# Substitutions in a nanobody against a bacterial oxidoreductase domain

The target is a bacterial pyruvate/ketoisovalerate oxidoreductase catalytic domain-containing protein.

Target sequence: METVNIILCGLGGQGILFMTRVLAQSALDKGFNVLGAETHGMAQRGGSVVSHLRIGDVQSSLVKTGSAHFLLALEENEAYRNLPLISHGAQLYVNANPQSFPRKEVKAFLDKREITTRSAPAGTIALDLGAPLCTNLALLGYFTAFNEGPMTQAELRKTIESISPDRFREINLKVFEAGLQKGLEETS

Starting nanobody, numbered sequentially: QVQLQESGGGLVQAGGSLRLSCAASGGTFYPDVMGWFRQAPGKEREFVAASFEENGRTYYADSVRGRFTISRDNAKNTVYLEMNSLKPEDTAVYYCAARLVIRRSGSGNRYQLFWGQGTQVTVSS

This is the structural model for those sequences.
């Protein structure tokens, strides 16, 4: 398998680490090599969190500038902040209102580089299910609905079921499924 | 060239049932998702149901959950929509859709979405 570079970004407390763990464990379970690294902003909570995930034949944990194939963002300003890490032809999945993301100037830049942007209100999806802290799982479901990444919806679902704490397993899966349904609805 | 062919539409009384079929033809074709959308007069096309080939998992729009059942026959690349307890609000052109994952060297999966021509379902009160 060729190396797949994934950036996950958001703010502290949004569950970037758990989202990264789901992707990493799913990749390990299907026999891929995985390396990961994290960087944090100035504040421990509420500051920028960036997770680098590399899957395949990998020798270092950091994603080089311009080399990320996928960016998953739980907060839209963090998506903008991490644009220097993405490659031409990359795919962005952002918790944002699709009518307002990306900004007009940024959209022109992304289009010129053939970068696809997919946006869904993952926070609203999770909130409507009574689980606003599960925005990460809604975005992950949305991401896998398009089947563009290295793991399928079935593989990610199995991992979420396996590694979720017992008290959160049911709600994590429910929010993941709602995000996935949102992605399926947008293929029209 | 891949083609999707719907059948089974028609006129039915409220409370009645219909079964739609959609067969894929035109070469080697292994879609990862097949499903149904519908478009009522004056409205946008909307999602109805989908089924994943990998594990047979199904998804439904809220307006049809519990009344409609999607199923697949992967050997025939055919998807079905069993529609029960039909309401006048279900009146629409129903479109079959299939998603074919097209792999490319050096990057993630790419896909192409295929649509049928549609079949009319009319539910009279």
């Amino acid at each position: 398998m060729e190396t797949v570079n994934i950036i996950l970004c958001g703010l502290g407390g949004q569950g970037i680490l758990f989202m990264t763990r789901v992707l990493a464990q799913s990749a390990l379970d299907k026999g891929f090599n995985v390396l990961g690294a994290e960087t944090h902003g100035m504040a421990q909570r509420g500051g920028s969190v960036v997770s680098h995930l590399r899957i395949g034949d990998v020798q270092s944990s950091l994603v080089k500038t311009g080399s990320a194939h996928f960016l998953l963002a739980l907060e839209e300003n963090e998506a903008y902040r991490n644009l220097p890490l993405i490659s031409h032809g990359a795919q962005l999945y952002v918790n944002a209102n699709p009518q307002s993301f990306p900004r007009k100037e940024v959209k022109a830049f992304l289009d010129k580089r053939e970068i696809t942007t997919r946006s869904a209100p993952a926070g609203t999806i999770a909130l409507d299910l009574g689980a606003p802290l599960c925005t990460n799982l809604a975005l992950l479901g949305y991401f896998t609905a398009f089947n563009e990444g290295p793991m399928t919806q079935a593989e990610l679902r199995k991992t979420i079921e396996s590694i979720s704490p017992d008290r959160f397993r049911e709600i994590n899966l429910k929010v993941f499924e709602a995000g996935l349904q949102k992605g399926l609805e947008e293929t029209s | 060239q891949v083609q999707l062919q719907e059948s089974g539409g028609g006129l039915v009384q409220a409370g009645g049932s219909l079964r739609l079929s959609c067969a894929a033809s035109g070469g080697t074709f292994y879609p990862d998702v097949m499903g149904w959308f519908r478009q009522a007069p004056g409205k946008e096309r909307e999602f109805v149901a989908a089924s994943f080939e990998e594990n047979g998992r199904t998804y439904y729009a809220d307006s049809v959950r519990g009344r409609f059942t999607i199923s697949r026959d992967n050997a025939k690349n055919t998807v079905y929509l069993e529609m029960n307890s039909l309401k006048p609000e279900d009146t629409a052109v129903y479109y079959c859709a299939a998603r074919l994952v097209i792999r490319r060297s050096g990057s993630g999966n790419r896909y192409q979405l295929f649509w049928g021509q549609g079949t009319q379902v009319t539910v009279s009160s």

All structures and binding changes described here are computed predictions, not laboratory measurements.

Trial 1. F52G+E54T+G106Q alters CDR2 and CDR3. Binder Phe52 rests on target Gln153, Leu180 and Leu184, Glu54 hydrogen-bonds to target Thr152, and Gly106 grazes target Glu2 and His69. Predicted binding is far weaker, and the starting design remains the baseline. No reliable complex emerges. Stripping the ring from the two leucines is a plausible cause, though not an isolated one.

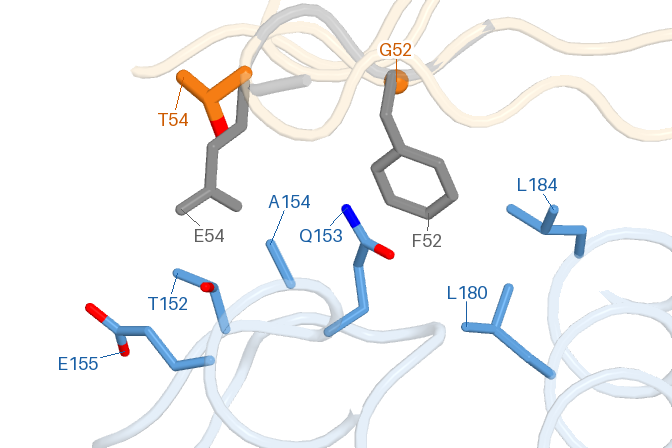
E54T and F52G overlaid on the baseline pose near target Thr152, Leu180 and Leu184, with old side chains gray, new ones orange and target residues blue. These views use one predicted model apiece and draw its polar contacts as dashes; some don't hold up in repeat predictions, and the text doesn't count them.

Trial 2. In A50L+R57K+N109L, the binder's Ala50 lightly touches target Leu184, Arg57 forms a salt bridge with target Glu177, and Asn109 hydrogen-bonds to the target backbone at Asn147 and Glu148. The set is dropped, as predicted binding is much weaker. The nanobody cannot be placed with confidence, so crowding by Leu50 and disrupted polar contacts are only possibilities.

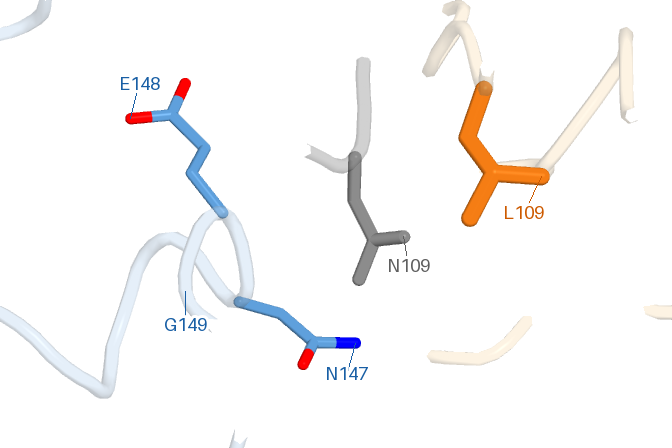
N109L overlaid on the baseline pose beside target Asn147, Glu148 and Gly149.

Trial 3. Y111P replaces a CDR3 tyrosine that lies against target Glu148. Predicted binding is stronger, and this becomes the baseline. Pro111 touches both Asn147 and Glu148 of the target. Binder Asn109 gains a hydrogen bond to the target's Gly149 backbone and Asn55 reaches target Ala154, while Arg65 loses its bond to target Gln181. A smaller residue may let CDR3 settle closer to this target loop.

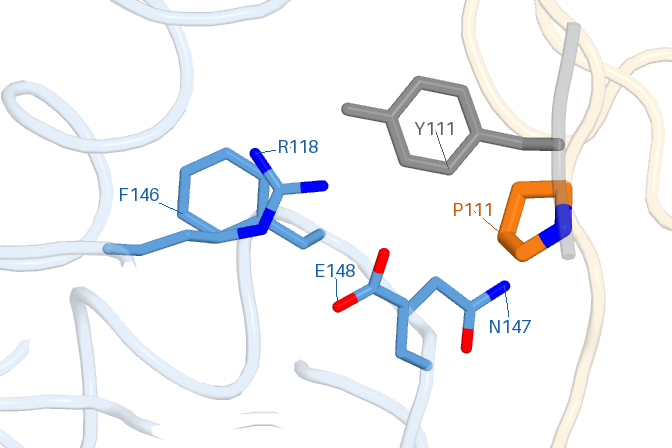
Y111P beside target Phe146, Asn147 and Glu148.

Trial 4. N55D+S105T+S107F changes binder Asn55, which bonds to target Gln153 and touches Ala154; Ser105, which has no steady partner; and Ser107, which contacts target Glu2, Val4 and His69. The result is stronger predicted binding, and all three are carried forward. Asp55 keeps its contacts and adds a salt bridge to target Arg157. Thr105 brushes Glu2, while Phe107 rests on His69 without the serine's hydrogen bonds. The new charge pair is the likeliest contributor, but it is not tested alone.

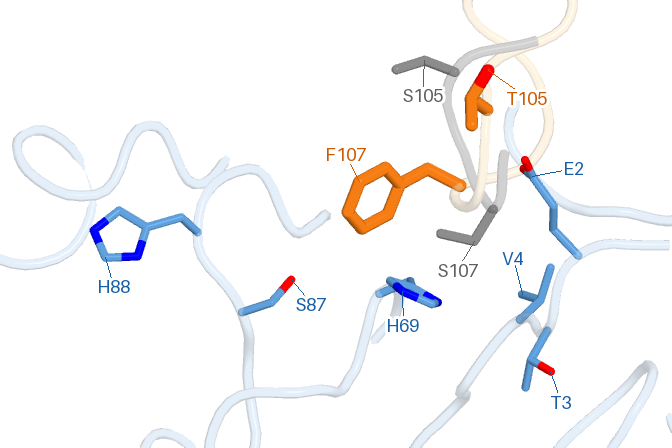
S107F and S105T near target Glu2, Val4 and His69.

Trial 5. G108Y+N109K+P111L acts on CDR3, where Gly108 skims target Val4 and Glu148, and Asn109 and Pro111 hold the target loop from Asn147 to Gly149. Predicted binding is about the same, so the baseline stays. Tyr108 reaches target His69 and Phe70, Lys109 preserves the bonds to the loop backbone, and Leu111 keeps the proline's partners. Losses elsewhere, including binder Phe37 against target Thr187, may offset the added packing.

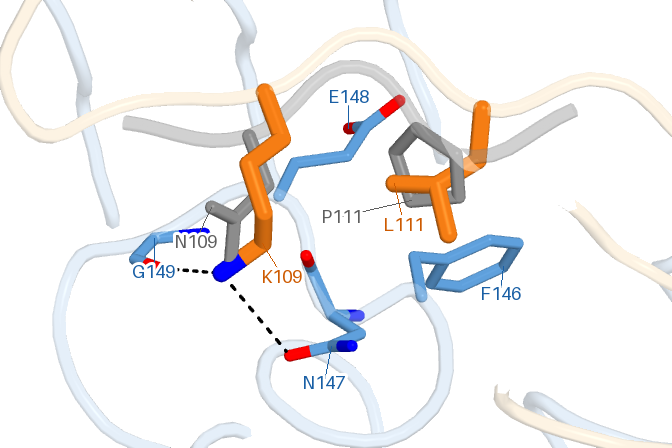
N109K and P111L along target residues Phe146 to Gly149.

Trial 6. F52M replaces the binder ring that covers target Gln153, Leu180 and Leu184. There is little change in predicted binding, and Phe52 stays. Met52 retains Gln153 and Leu184 but not Leu180, suggesting that a flexible hydrophobic chain can cover enough of this helical surface.

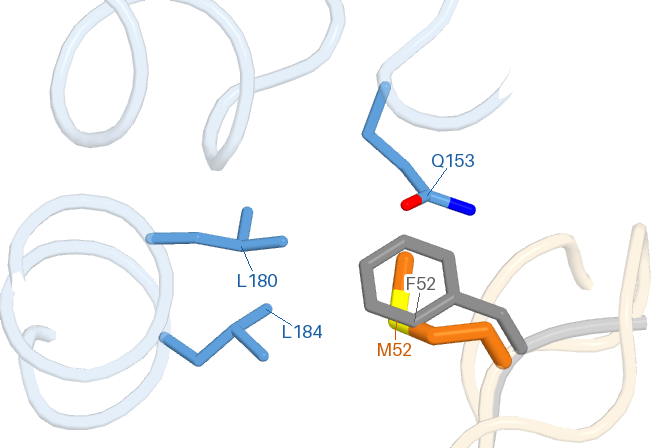
F52M with target Gln153, Leu180 and Leu184.

Trial 7. P111H exchanges the binder proline lying against target Asn147 and Glu148. Predicted binding holds level, and the proline is kept. His111 contacts target Phe146 and Glu148 and hydrogen-bonds to the Phe146 backbone, while binder Asn109 loses its bond to target Gly149. Since histidine does about as well, proline's rigidity alone is unlikely to explain trial 3.

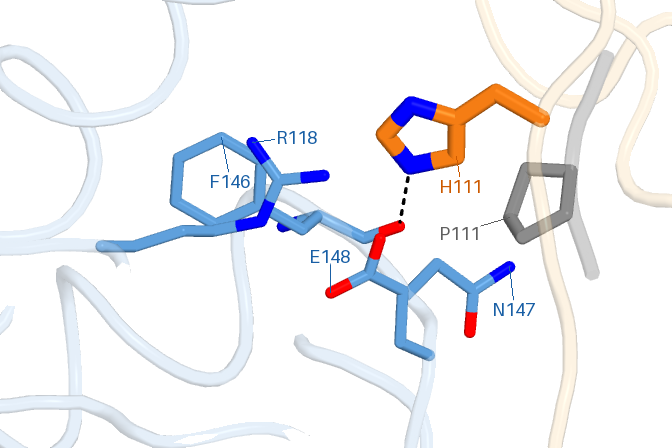
P111H beside target Phe146, Asn147 and Glu148.

Trial 8. F52Q+Y59T+P111N replaces binder Phe52 on the target leucines, Pro111 on the target loop, and Tyr59. This CDR2 tyrosine hydrogen-bonds to target Arg157 and Glu177 and lies across Leu180 and Leu184. Far weaker predicted binding rules the set out, and the pose is uncertain. Exchanging both rings for smaller polar groups probably leaves the hydrophobic patch poorly covered.

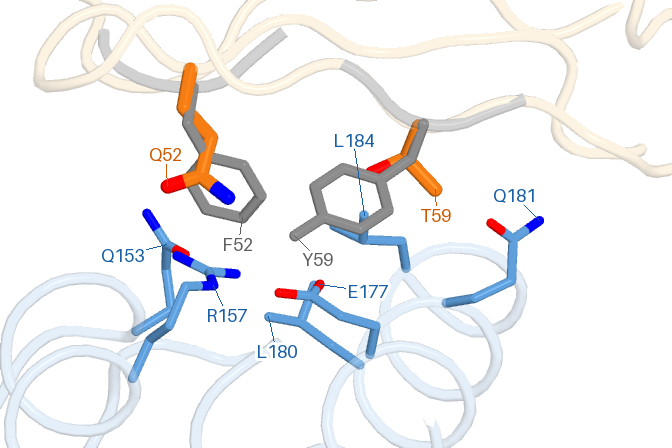
Y59T and F52Q overlaid on the baseline pose near target Arg157, Glu177, Leu180 and Leu184.

Trial 9. D32E+Y59K+G108E alters CDR1 Asp32, which hydrogen-bonds to target Asn147, together with Tyr59 on the target helices and Gly108 near target Val4 and Glu148. Predicted binding is much weaker, and none is kept. No dependable pose is available to explain this. Lys59 would put positive charge near target Arg157, and Glu108 negative charge near Glu148, so repulsion may contribute.

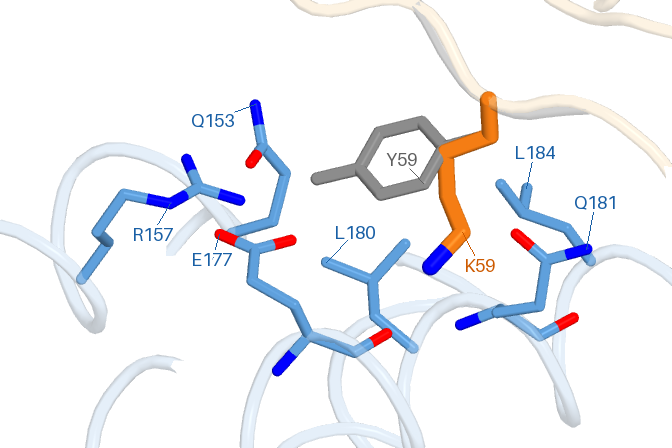
Y59K overlaid on the baseline pose near target Arg157, Glu177 and Leu180.

Trial 10. V101I+F107L+L113V varies the CDR3 hydrophobes: Val101 just reaches target Asn147, Phe107 meets target His69, and Leu113 contacts target Thr187 and Ser188. With predicted binding essentially unchanged, the baseline stands. Ile101 sits more firmly on Asn147, Leu107 has no lasting contact, and Val113 keeps only Thr187. These small gains and losses may cancel or simply matter little.

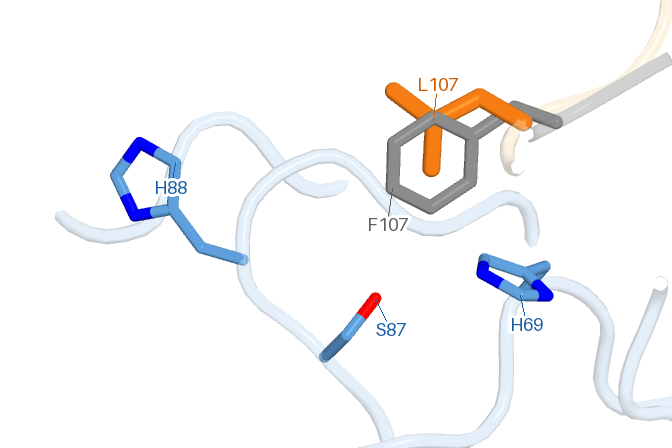
F107L near target His69, Ser87 and His88.

Trial 11. Y59L+F107M+P111L changes the binder residues lying on the target helices, His69 and the Asn147 loop, respectively. Predicted binding becomes far weaker, and the set is discarded. Leu59 touches target Glu177 and Leu180 but loses Leu184 and the hydrogen bonds, and binder Phe47 also leaves Leu184. Met107 shifts to target Gly89 and Leu111 to target Phe146. Because Leu111 is tolerated in trial 5, and Leu107 in trial 10, loss of the ring at 59 is the leading suspect.

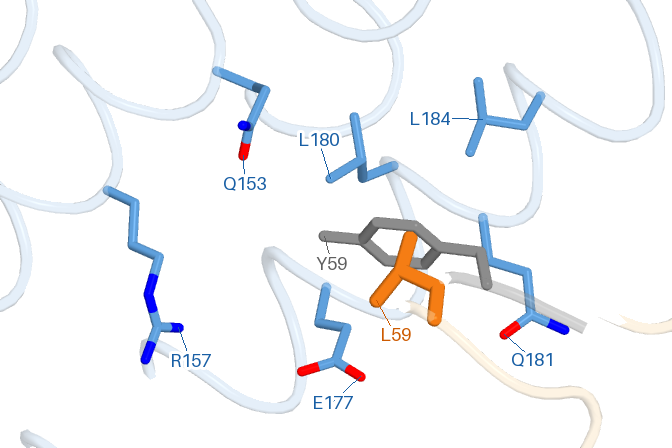
Y59L with target Arg157, Glu177, Leu180 and Leu184.

Trial 12. R99Y+F107L+N109R replaces binder Arg99, which bonds to the target's Ala145 backbone and leans on Phe146, along with Phe107 at target His69 and Asn109 on the target loop backbone. The variant has much weaker predicted binding and is not adopted. Its placement is unresolved. Leu107 and a long cation at 109 are tolerated in other combinations, which tentatively points to the loss of Arg99.

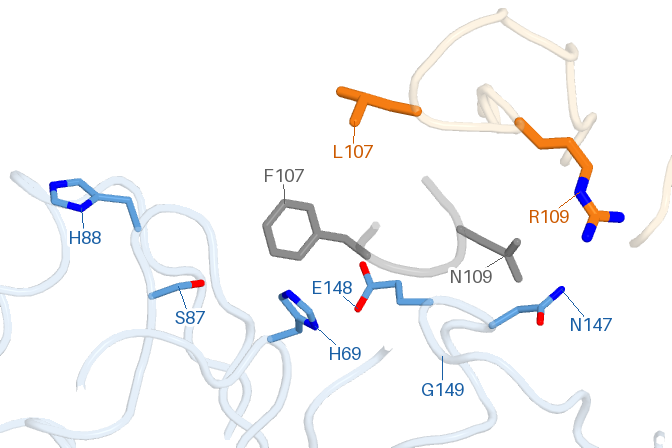
N109R and F107L overlaid on the baseline pose near target His69, Asn147 and Glu148.

Trial 13. F52Y adds a hydroxyl to the binder ring on target Gln153, Leu180 and Leu184. Predicted binding is similar, leaving the baseline in place. Tyr52 keeps that packing and bonds to the target's Ala145 backbone, while binder Phe37 and Asp55 lose packing contacts. Hydrophobic coverage seems to matter more here than an extra hydrogen bond.

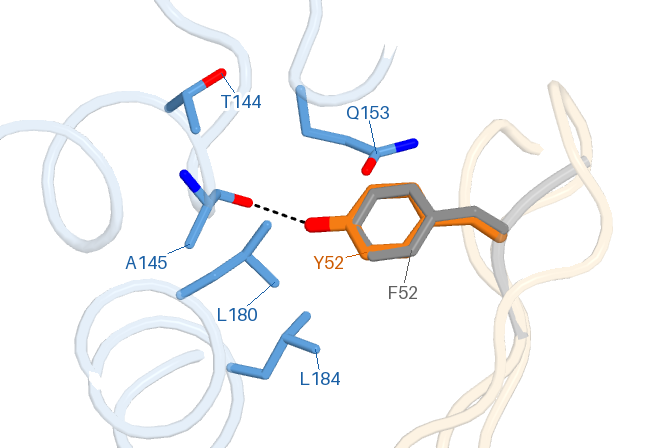
F52Y with target Ala145, Gln153, Leu180 and Leu184.

Trial 14. L113Y enlarges the binder residue touching target Thr187 and Ser188. This makes no appreciable difference to predicted binding and is not retained. Tyr113 contacts only Thr187, and binder Phe107 picks up target Phe70. The target's C-terminal tail probably places few demands on side-chain shape.

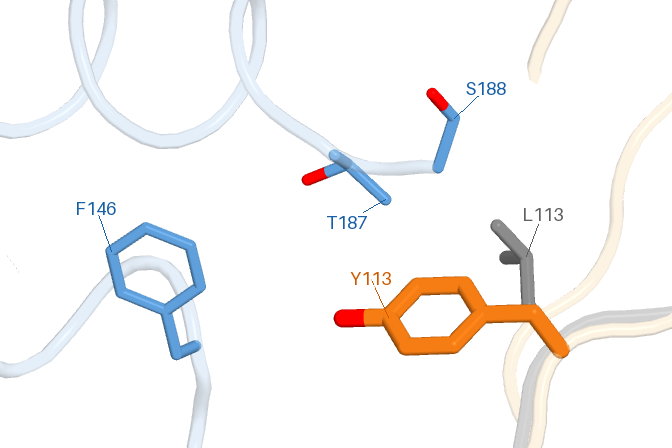
L113Y near target Phe146, Thr187 and Ser188.

Trial 15. A50T+E54I+Y59T alters CDR2, where Ala50 borders target Leu184, Glu54 bonds to target Thr152 close to Glu155, and Tyr59 spans target Glu177, Leu180 and Leu184. Predicted binding is far weaker, so the baseline holds. No credible pose results. Losing the Thr152 bond and the tyrosine ring may outweigh any relief of repulsion from Glu155.

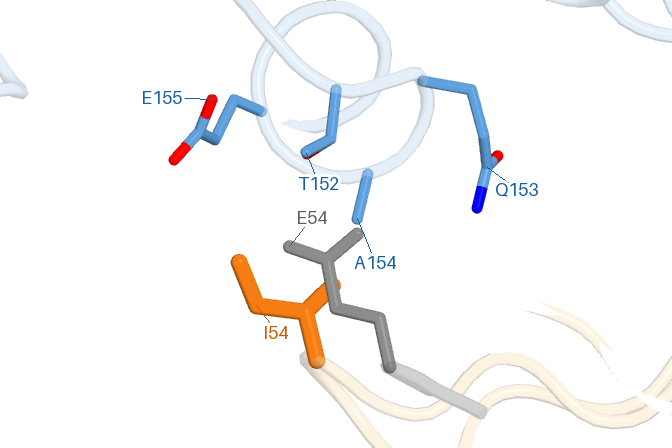
E54I beside target Thr152, Ala154 and Glu155.

Trial 16. G106L adds a side chain where the binder only grazes target Glu2. Predicted binding scarcely moves, and glycine stays. Leu106 lies against Glu2 with no other contact changes, and a hydrophobic group probably gains little from this charged partner.

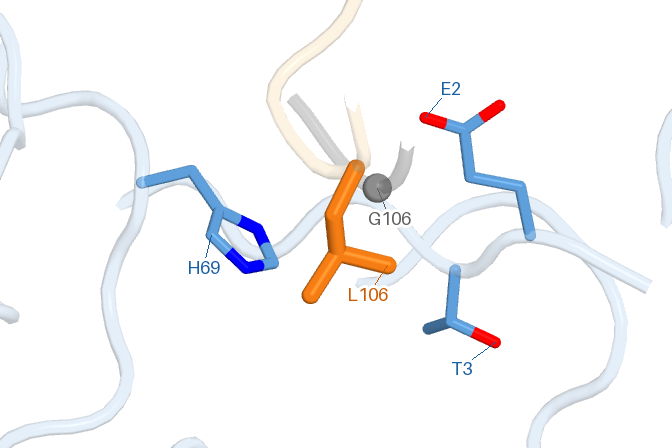
G106L near target Glu2, Thr3 and His69.

Trial 17. G106E+G108I+L113V replaces binder Gly106 near target Glu2, Gly108 near target Val4 and Glu148, and Leu113 on the target's tail. Stronger predicted binding makes this the new baseline. Glu106 bonds through its backbone to Glu2 despite their like charges, Ile108 nestles against target Val4, His69 and Phe70, and Val113 keeps the tail contacts. Binder Phe107 moves from His69 onto target Glu2, Thr3 and Val4. Fuller packing on the target strands plausibly helps, although similar contacts bring no net gain in trial 5 and no substitution is isolated.

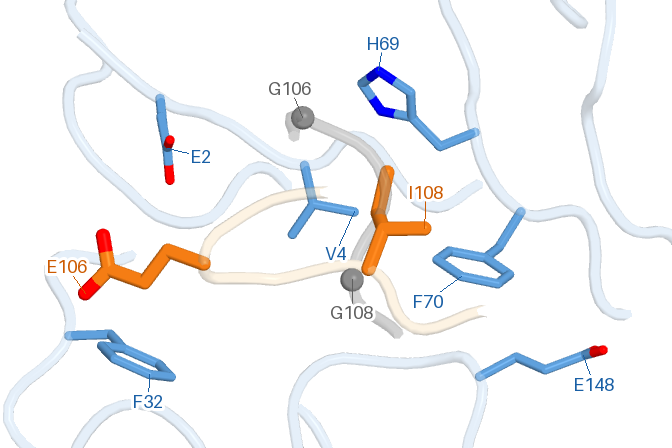
G108I and G106E with target Glu2, Val4, His69 and Phe70.

Trial 18. Y59F removes the binder hydroxyl that bonds to target Arg157 and Glu177. Predicted binding remains comparable, and tyrosine is kept. Phe59 loses those bonds but lies on target Leu180, Gln181 and Leu184, which suggests that the ring matters more than its hydroxyl.

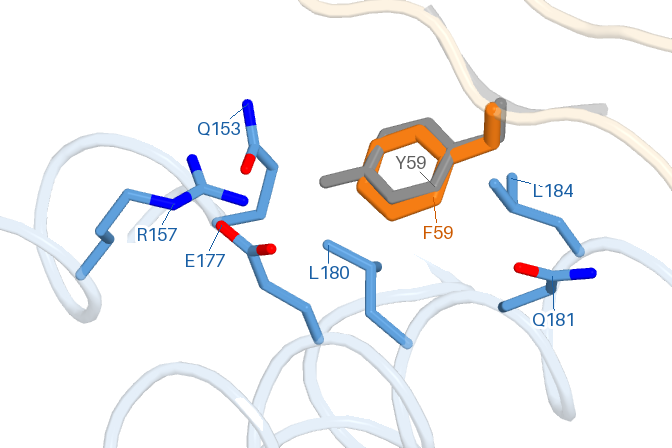
Y59F with target Arg157, Glu177, Leu180, Gln181 and Leu184.

The best design is that of trial 17, carrying N55D+S105T+G106E+S107F+G108I+Y111P+L113V. Its predicted binding is far stronger than that of the starting nanobody, and its interface is modelled with confidence.

Final sequence: QVQLQESGGGLVQAGGSLRLSCAASGGTFYPDVMGWFRQAPGKEREFVAASFEEDGRTYYADSVRGRFTISRDNAKNTVYLEMNSLKPEDTAVYYCAARLVIRRTEFINRPQVFWGQGTQVTVSS

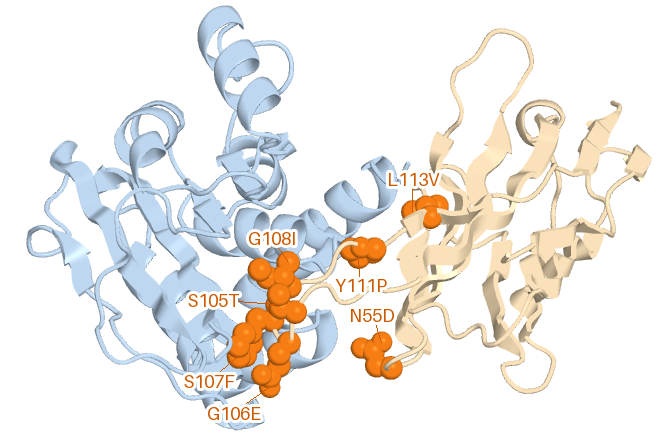
The whole final complex, with the target pale blue, the binder pale orange and side chains that differ from the start as orange spheres.

The predictions favor a binder that covers target Leu180 and Leu184 with an aromatic ring at position 59 and a large hydrophobic side chain at 52, where Phe, Tyr and Met all serve. Around this patch, the best design pairs binder Asp55 with target Arg157, Arg57 with target Glu177, and Glu54 with target Thr152. Binder Asp32, Arg99 and Asn109 hydrogen-bond to the target stretch from Ala145 to Gly149, where proline or histidine at binder position 111 is preferred to tyrosine.

Hydrophobic CDR3 residues appear to suit the target strands: Ile108 meets target Val4 and Phe70, and Phe107 in the final model also reaches target Phe32, Ile55 and Pro150. Binder positions 106 and 113 tolerate varied side chains. The changes to avoid are nonaromatic residues at 59 and, less certainly, glycine or glutamine at 52, loss of Glu54 or Arg99, and leucine or arginine at 109. Each of these cautions rests on substitutions tested only in combination.